# Nanobody recognition of a HicB-like antitoxin

The target is a HicB-like antitoxin of toxin-antitoxin system domain-containing protein.

Target sequence: MSTFTAVLHKEDDTYVAECPEVGTVSQGKTIEEAVSNLKEATELYLEEFPLTKKKRAILTTFEVSSVATS

Starting nanobody: QVQLQESGGGLVQAGGSLRLSCTASGRTDSTSRVGWFRQAPGKDREFVAAIWWGDGDTDNAGSVKGRFTISRDNAKNTVYLQMNSLKPEDTAVYYCAAALPHRYSPEAFTIYWGQGTQVTVSS

Modelled complex:
């Protein structure tokens, strides 16, 4: 069993979940559903297109200034 | 849609080398994985090697590690498989494949396949 990263955001009434290690994307009405769907999609991907080494995601943050339109 | 065109297959003696090419037409991006699979007569299709289009990171099956090298040329939209020290066991149809994720589709990703190129290694 390997641990993969899920990064989520909300679009309208739907959560979008992305797995940065593989590039798979899924959606759900709840966070749990979106992650569950992402898990299934990622498992299917790896069954079809294997990884023999683990690709690691690095998550970080940065600040941006407000953009003035004057 | 992505279309994949393989070339470079053929007949080679054991111990020899071949380089396969796979040219992609259509949309690929940094999240795409492109690689090679092979299928010998009477066997299931098996993974050979893949490369991430974006950063060029590679992954090889254990059975070909040290003998096969995957690479890419972004300018030509082409992925290469350099096959060295070929063995009769490497005889198969080699397929280029590309995995593309989808953001707004019921399917999370699609795999596009080429039509295959025959590699035959004689003893």
């Amino acid at each position: 069993m390997s641990t993969f990263t899920a990064v989520l955001h909300k679009e309208d009434d739907t959560y979008v979940a992305e797995c940065p290690e593989v590039g798979t994307v899924s959606q759900g009405k709840t966070i749990e559903e979106a992650v569950s769907n992402l898990k299934e999609a990622t498992e299917l991907y790896l069954e079809e297109f294997p990884l023999t080494k683990k690709k690691r995601a690095i998550l970080t943050t940065f600040e941006v200034s407000s953009v003035a339109t004057s | 849609q992505v279309q994949l065109q393989e070339s470079g297959g053929g007949l080679v003696q054991a111990g020899g080398s071949l380089r396969l090419s796979c040219t992609a037409s259509g949309r690929t991006d940094s999240t795409s994985r492109v690689g090679w699979f092979r299928q010998a007569p009477g066997k299931d299709r098996e993974f050979v090697a893949a490369i991430w289009w974006g950063d060029g990171d590679t992954d090889n099956a254990g059975s070909v590690k040290g003998r096969f090298t995957i690479s890419r040329d972004n300018a030509k939209n082409t992925v290469y498989l350099q096959m060295n020290s070929l063995k009769p066991e490497d005889t198969a149809v080699y397929y280029c494949a590309a995995a593309l994720p989808h953001r707004y589709s019921p399917e999370a990703f699609t795999i596009y396949w080429g039509q295959g190129t025959q590699v035959t290694v004689s003893s």

All structures and binding outcomes here are computational predictions, not measurements.

## Round 1: T31Y/A97K/A108H

Substituting T31Y/A97K/A108H in the binder leaves predicted binding about the same. Each new side chain replaces a marginal contact with a polar one: Y31 hydrogen-bonds to target E18, K97 forms a salt bridge with target E48, and H108 hydrogen-bonds to target V25 and S26. However, binder F37 and P101 lose their packing against target E48 and G23, which may offset the gains. The starting design remains the current lead.

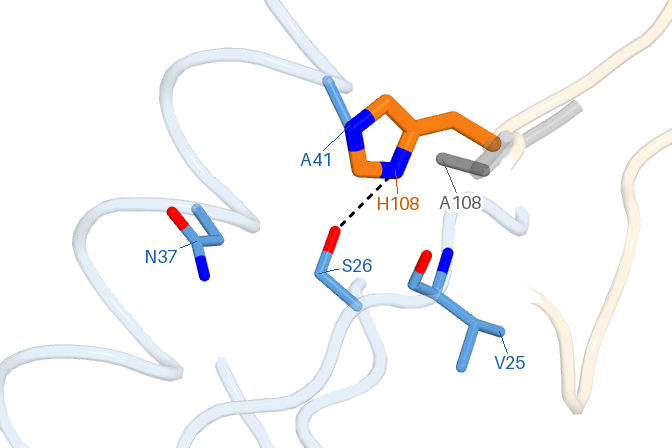
A108H near target V25, S26, N37 and A41, with the old side chain gray, the new one orange and target residues blue. The close-ups each come from a single predicted structure, whose polar contacts are dashed; the text goes by what most predictions agree on, which may be fewer bonds.

## Round 2: P101I

With P101I, predicted binding is much stronger. Proline at this CDR3 position rests against target G23 alone, whereas isoleucine also reaches T24 and Y45. The branched hydrocarbon probably fills the space between the target's strand and helix more completely. Binder S32 also gains a hydrogen bond to target Y45, and binder W52 meets target L51. This variant becomes the current lead.

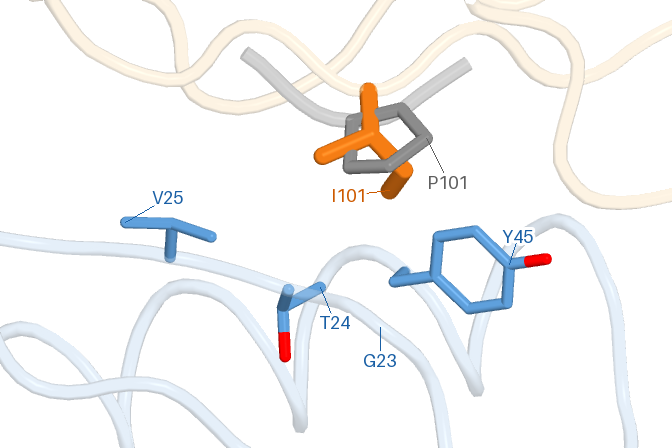
P101I beside target G23, T24, V25 and Y45.

## Round 3: F109V

F109V weakens predicted binding. The phenylalanine in CDR3 lies across L44 and Y45 of the target helix, and valine keeps only Y45. Binder I111 also loses target F49, although binder R33 gains a hydrogen bond to target Y45. Valine appears too small to cover this hydrophobic patch, and F109 is retained.

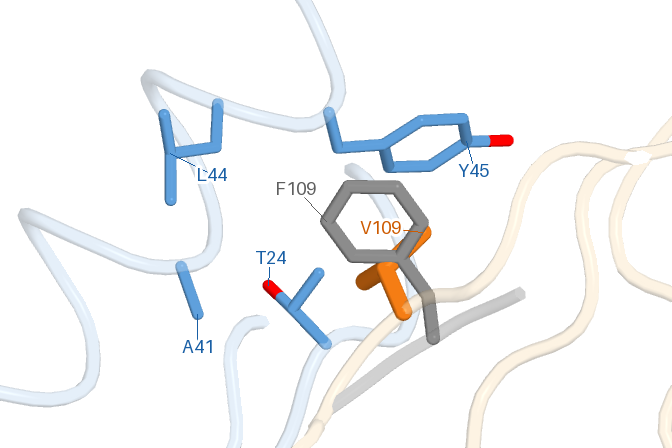
F109V with target T24, A41, L44 and Y45.

## Round 4: R103Y/F109V

Predicted binding is much weaker for R103Y/F109V. In the current lead, binder R103 forms a salt bridge with target E18, lies against V25 and makes a backbone hydrogen bond to Q27. The variant cannot be placed reliably, so its contacts are unknown. Because F109V alone costs less, R103Y seems to add to the damage, plausibly by removing the positive charge.

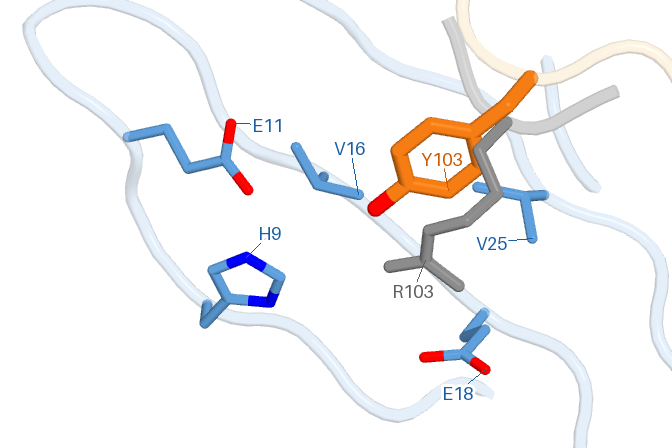
R103Y among target H9, E11, V16, E18 and V25.

## Round 5: S32N/A99V/I101A

S32N/A99V/I101A makes no clear difference to predicted binding. Binder N32 keeps serine's hydrogen bond to target Y45, packs against that ring and adds a bond to the target backbone at V22. Binder V99 contacts target Y45 and F49, as alanine does. A101, however, gives up target T24 and Y45 and only grazes G23. Gains and losses may cancel, and the current lead stands.

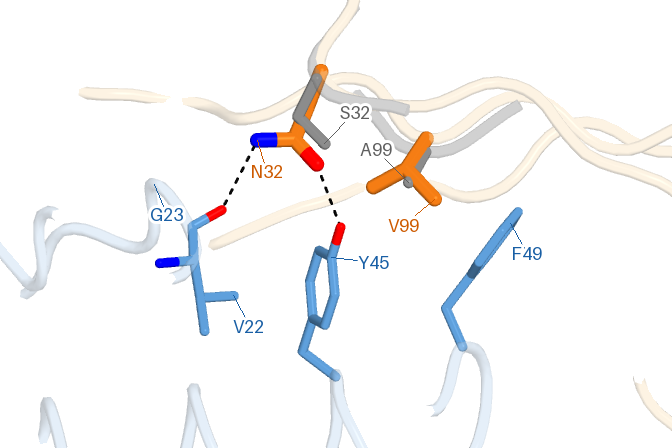
S32N and A99V near target V22, G23, Y45 and F49.

## Round 6: R33M/I101L

The pair R33M/I101L gives weaker predicted binding and is dropped. Binder R33 hydrogen-bonds to the target backbone at F49 and P50. Methionine stays against target F49 and L51, but it cannot donate those bonds and also loses Y45. Since L101 reaches the same target residues as isoleucine, R33M is the likelier cause, though the effects are not separated.

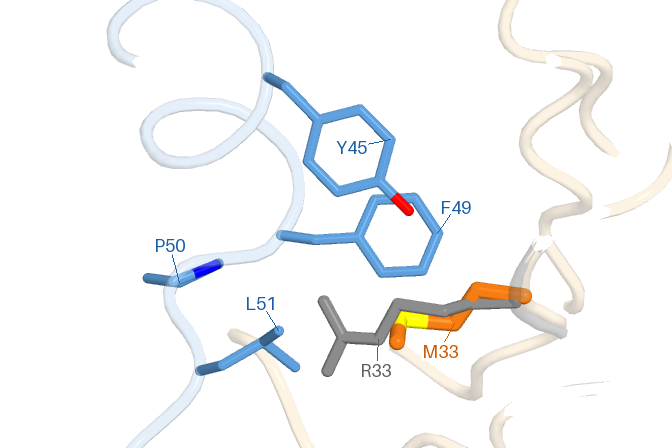
R33M beside target Y45, F49, P50 and L51.

## Round 7: T58I

Predicted binding is essentially unchanged by T58I. This CDR2 residue hydrogen-bonds to target K53 through its own backbone, which isoleucine does just as threonine does. That probably explains why the side chain matters little. The current lead keeps T58.

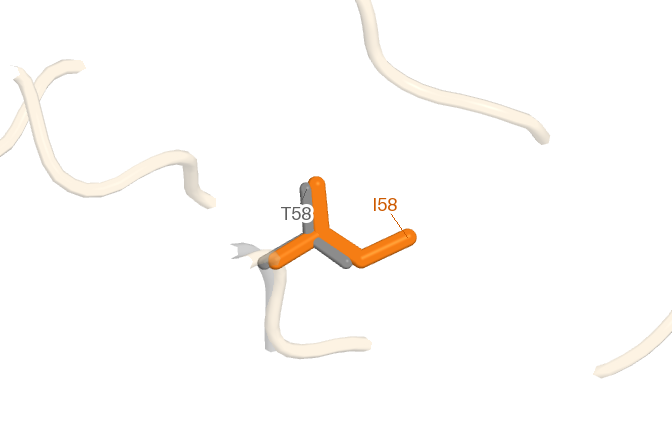
T58I, with no target residue close enough to be drawn.

## Round 8: T31I/I101P

T31I/I101P makes predicted binding much weaker, and neither substitution is kept. Binder position 31 has no steady target contact before or after. Restoring proline at 101 removes the packing against target T24 and Y45, and binder S32 loses its hydrogen bond to that tyrosine. This mirrors round 2 and points to the proline.

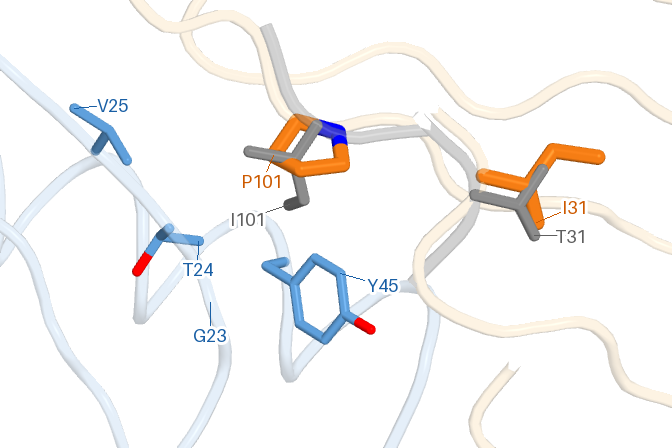
I101P and T31I, with target G23, T24, V25 and Y45.

## Round 9: S32N/A99V

Predicted binding is stronger with S32N/A99V, which joins the current lead. Binder N32 again links target V22 and Y45, where serine bonds only to Y45, and V99 offers more hydrocarbon than alanine to target Y45 and F49. Framework R45 of the binder also gains a salt bridge with target E48. Either substitution could carry the benefit. The only difference from round 5 is isoleucine instead of alanine at 101, supporting the idea that A101 masks the gain there.

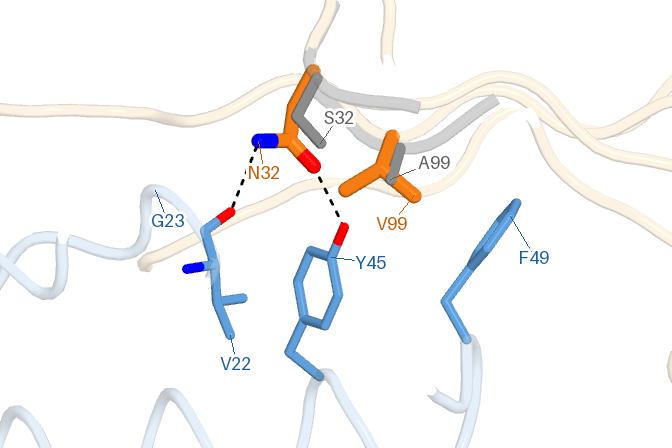
S32N and A99V with target V22, G23, Y45 and F49.

## Round 10: A50W/D59N

After A50W/D59N, predicted binding is much weaker. In the current lead, binder A50 sits against target F49, while binder D59 hydrogen-bonds to both the backbone and side chain of target T52. No dependable complex emerges for the variant. Tryptophan may be too bulky, and neutral asparagine may accept hydrogen bonds less well than aspartate. Both are discarded.

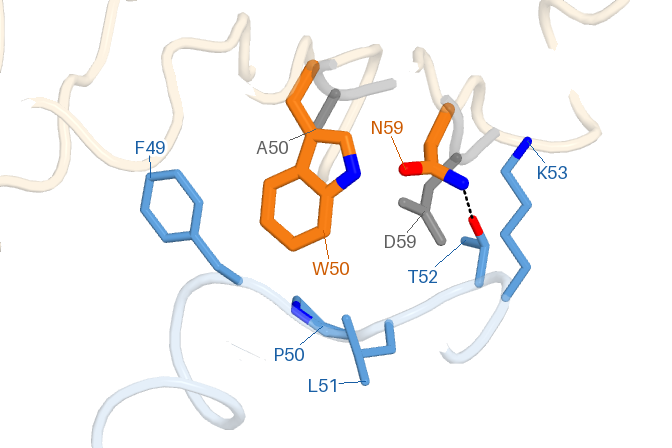
D59N and A50W along target F49, P50, L51, T52 and K53.

## Round 11: D55N/L100V

D55N/L100V holds predicted binding about level. Binder D55 only brushes target K55 in the current lead, and neither N55 nor either residue at 100 has a steady partner. Contacts from binder R45 to target E48 and packing from binder Y104 to target E11 lapse without evident cost. Both substituted positions seem to tolerate conservative changes, but the current lead stays.

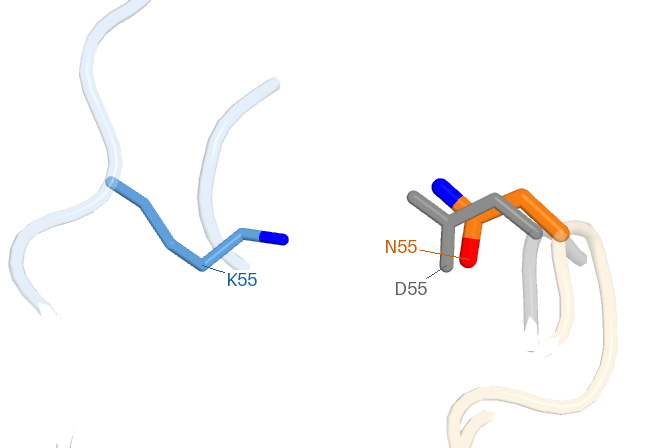
D55N near target K55.

## Round 12: A108S/F109K/I111L

Much weaker predicted binding follows A108S/F109K/I111L, which is set aside. In the current lead, binder F109 covers target L44 and Y45, I111 meets target E48, and A108 makes only slight contact. The variant's placement is uncertain. Putting a charged lysine on a hydrophobic patch is a plausible cause, consistent with round 3, but the other substitutions may contribute.

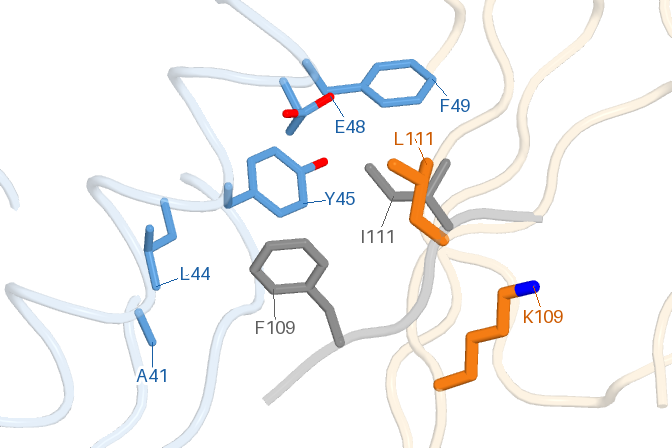
I111L and F109K laid onto the earlier design's pose, with target A41, L44, Y45, E48 and F49.

## Round 13: N32L/D57Q/D59Y

For N32L/D57Q/D59Y, predicted binding is much weaker, with no trustworthy bound arrangement. Leucine cannot make binder N32's side-chain hydrogen bonds to target V22 and Y45. Glutamine lacks the charge that pairs binder D57 with target K53, and tyrosine replaces the carboxylate holding target T52. Any of these losses could matter, and the current lead is unchanged.

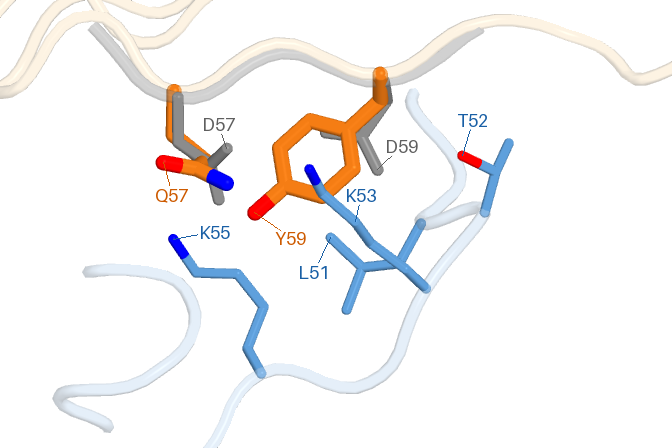
D59Y and D57Q laid onto the earlier design's pose, with target L51, T52, K53 and K55.

## Round 14: A50D/F109V

A50D/F109V leaves predicted binding much weaker and is not carried forward. Aspartate at 50 loses alanine's close contact with target F49, and V109 touches target A41 and Y45 but not L44. Binder F47 and N60 also lose their hold on target P50 and T52. The drop exceeds that for F109V alone in an earlier lead, suggesting that a charge beside target F49 disturbs the adjoining loop contacts.

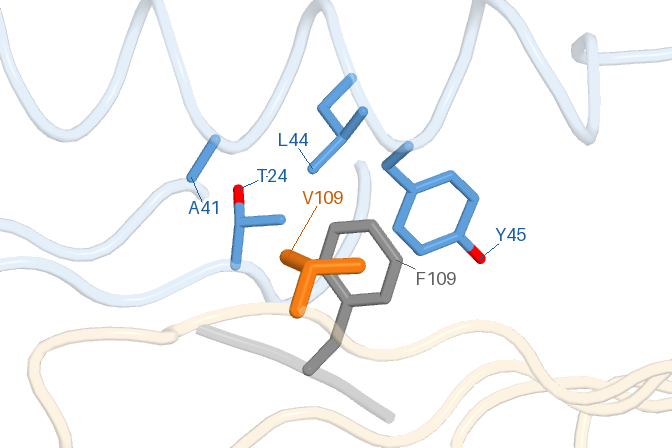
F109V near target T24, A41, L44 and Y45.

## Round 15: R33M/G35Y/A50S

Predicted binding becomes much weaker with R33M/G35Y/A50S, so the current lead stays. All three binder positions border target F49, with G35 only just in contact. The variant has no reliable pose to inspect. Methionine lacks arginine's hydrogen-bond donors, tyrosine may crowd the space glycine leaves open, and serine brings polarity to a nonpolar contact.

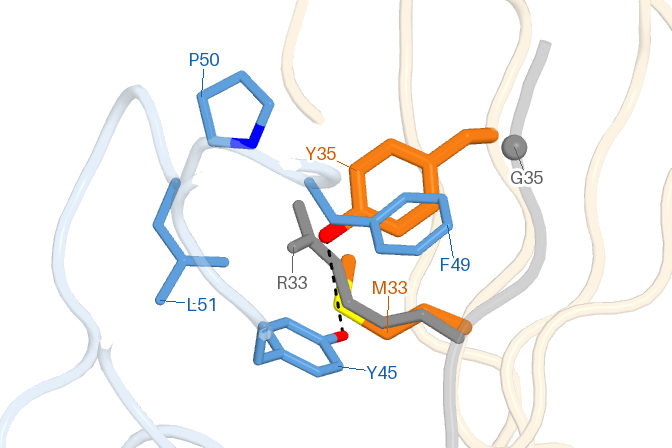
R33M and G35Y beside target Y45, F49, P50 and L51.

## Round 16: D59P/S105F/I111V

The combination D59P/S105F/I111V yields much weaker predicted binding and is dropped. Proline cannot reproduce binder D59's bonds to target T52, phenylalanine adds bulk where S105 skims target Q27, and valine shortens the side chain facing target E48. Without a credible model of the complex, these explanations cannot be told apart.

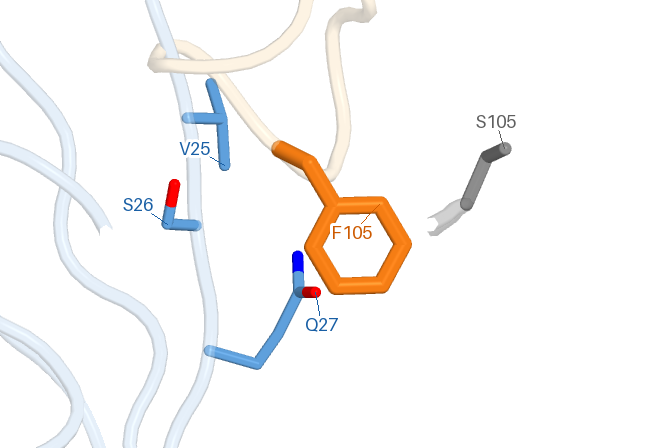
S105F laid onto the earlier design's pose, with target V25, S26 and Q27.

## Round 17: T31I/H102N/A108F

T31I/H102N/A108F strengthens predicted binding, and all three enter the current lead. Where binder A108 hardly reaches the target, phenylalanine lies against E40, A41 and L44 of its helix. Neighbouring binder F109 gains contact with target E48. Position 31 still has no steady partner, and 102 remains at the fringe of target V25. Wider coverage of the helix is therefore the likeliest explanation, although A108F is not tested alone.

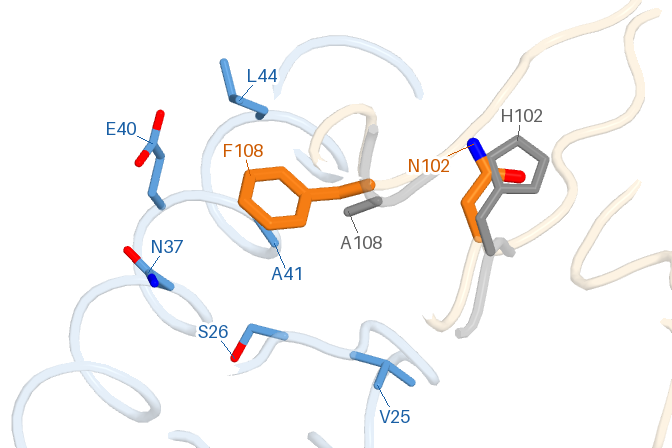
A108F and H102N with target V25, S26, N37, E40, A41 and L44.

## Round 18: D59N/F108L

With D59N/F108L, predicted binding is much weaker. Despite its similar shape, N59 loses both of aspartate's hydrogen bonds to target T52. L108 keeps target A41 but loses E40 and L44, while binder R103 and Y104 lose their bonds to target Q27 and E11. Separate parts of the interface suffer, so neither substitution can take sole blame. Neither is kept.

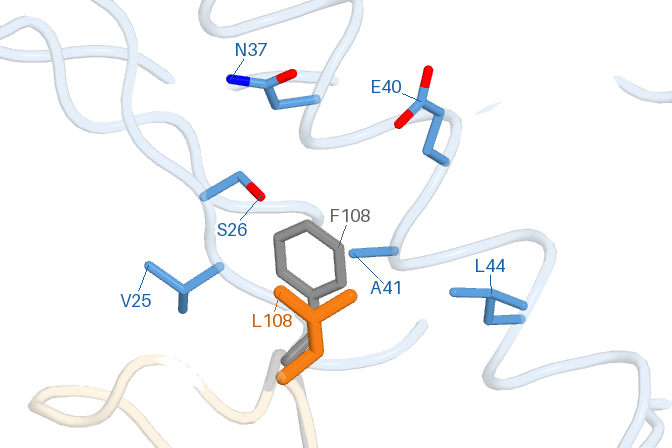
F108L near target V25, S26, N37, E40, A41 and L44.

## Round 19: D59I

D59I on its own makes predicted binding much weaker. Isoleucine nestles against target L51 and T52 but cannot replace aspartate's hydrogen bonds. The backbone bonds from binder T58 and N60 to target K53 and T52 disappear too. This suggests that D59, which is retained, aligns this whole stretch of the binder with the target loop.

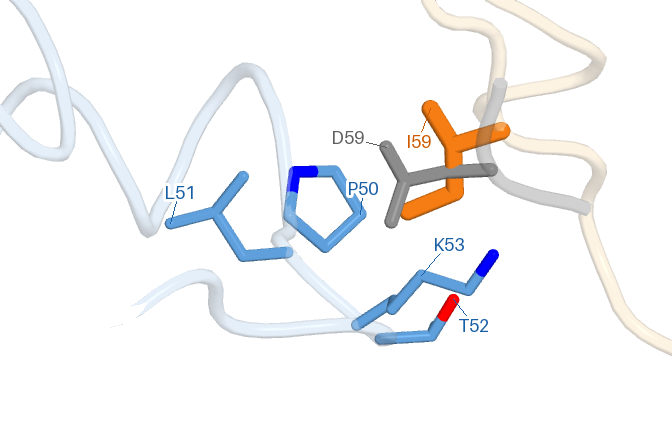
D59I beside target P50, L51, T52 and K53.

## What the target wants from a binder

The best design comes from round 17. It carries T31I/S32N/A99V/P101I/H102N/A108F, and its predicted binding is much stronger than the starting design's, with a confidently modelled interface.

Final sequence: QVQLQESGGGLVQAGGSLRLSCTASGRTDSINRVGWFRQAPGKDREFVAAIWWGDGDTDNAGSVKGRFTISRDNAKNTVYLQMNSLKPEDTAVYYCAAVLINRYSPEFFTIYWGQGTQVTVSS

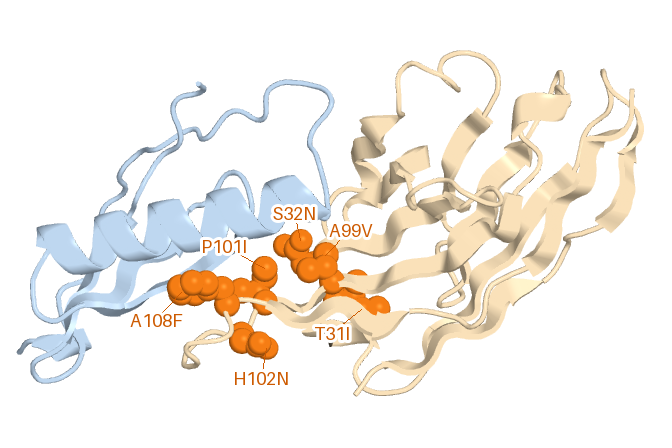
The whole final complex, with the target pale blue, the binder pale orange and side chains that differ from the start as orange spheres.

The predictions favor hydrophobic coverage of the target helix and adjacent strand by CDR3. Isoleucine at binder 101 outperforms proline and alanine, and phenylalanine at 109 outperforms valine. Phenylalanine also appears to suit 108. Binder N32 and V99 are favored together around target Y45.

Around this core, the predictions favor specific polar partners. The clearest is binder D59 for target T52. Combined substitutions also support binder R33 for the target backbone at F49 and P50, and binder R103 for target E18. Binder positions 55, 58 and 100 tolerate the changes tried.

The predictions argue against shrinking the CDR3 side chains that cover the helix or trading D59's hydrogen bonds for packing alone. They also disfavor bulk or polarity at binder 35 and 50 beside target F49, although those positions change only alongside others. Extra polar contacts, as round 1 shows, do not guarantee stronger predicted binding.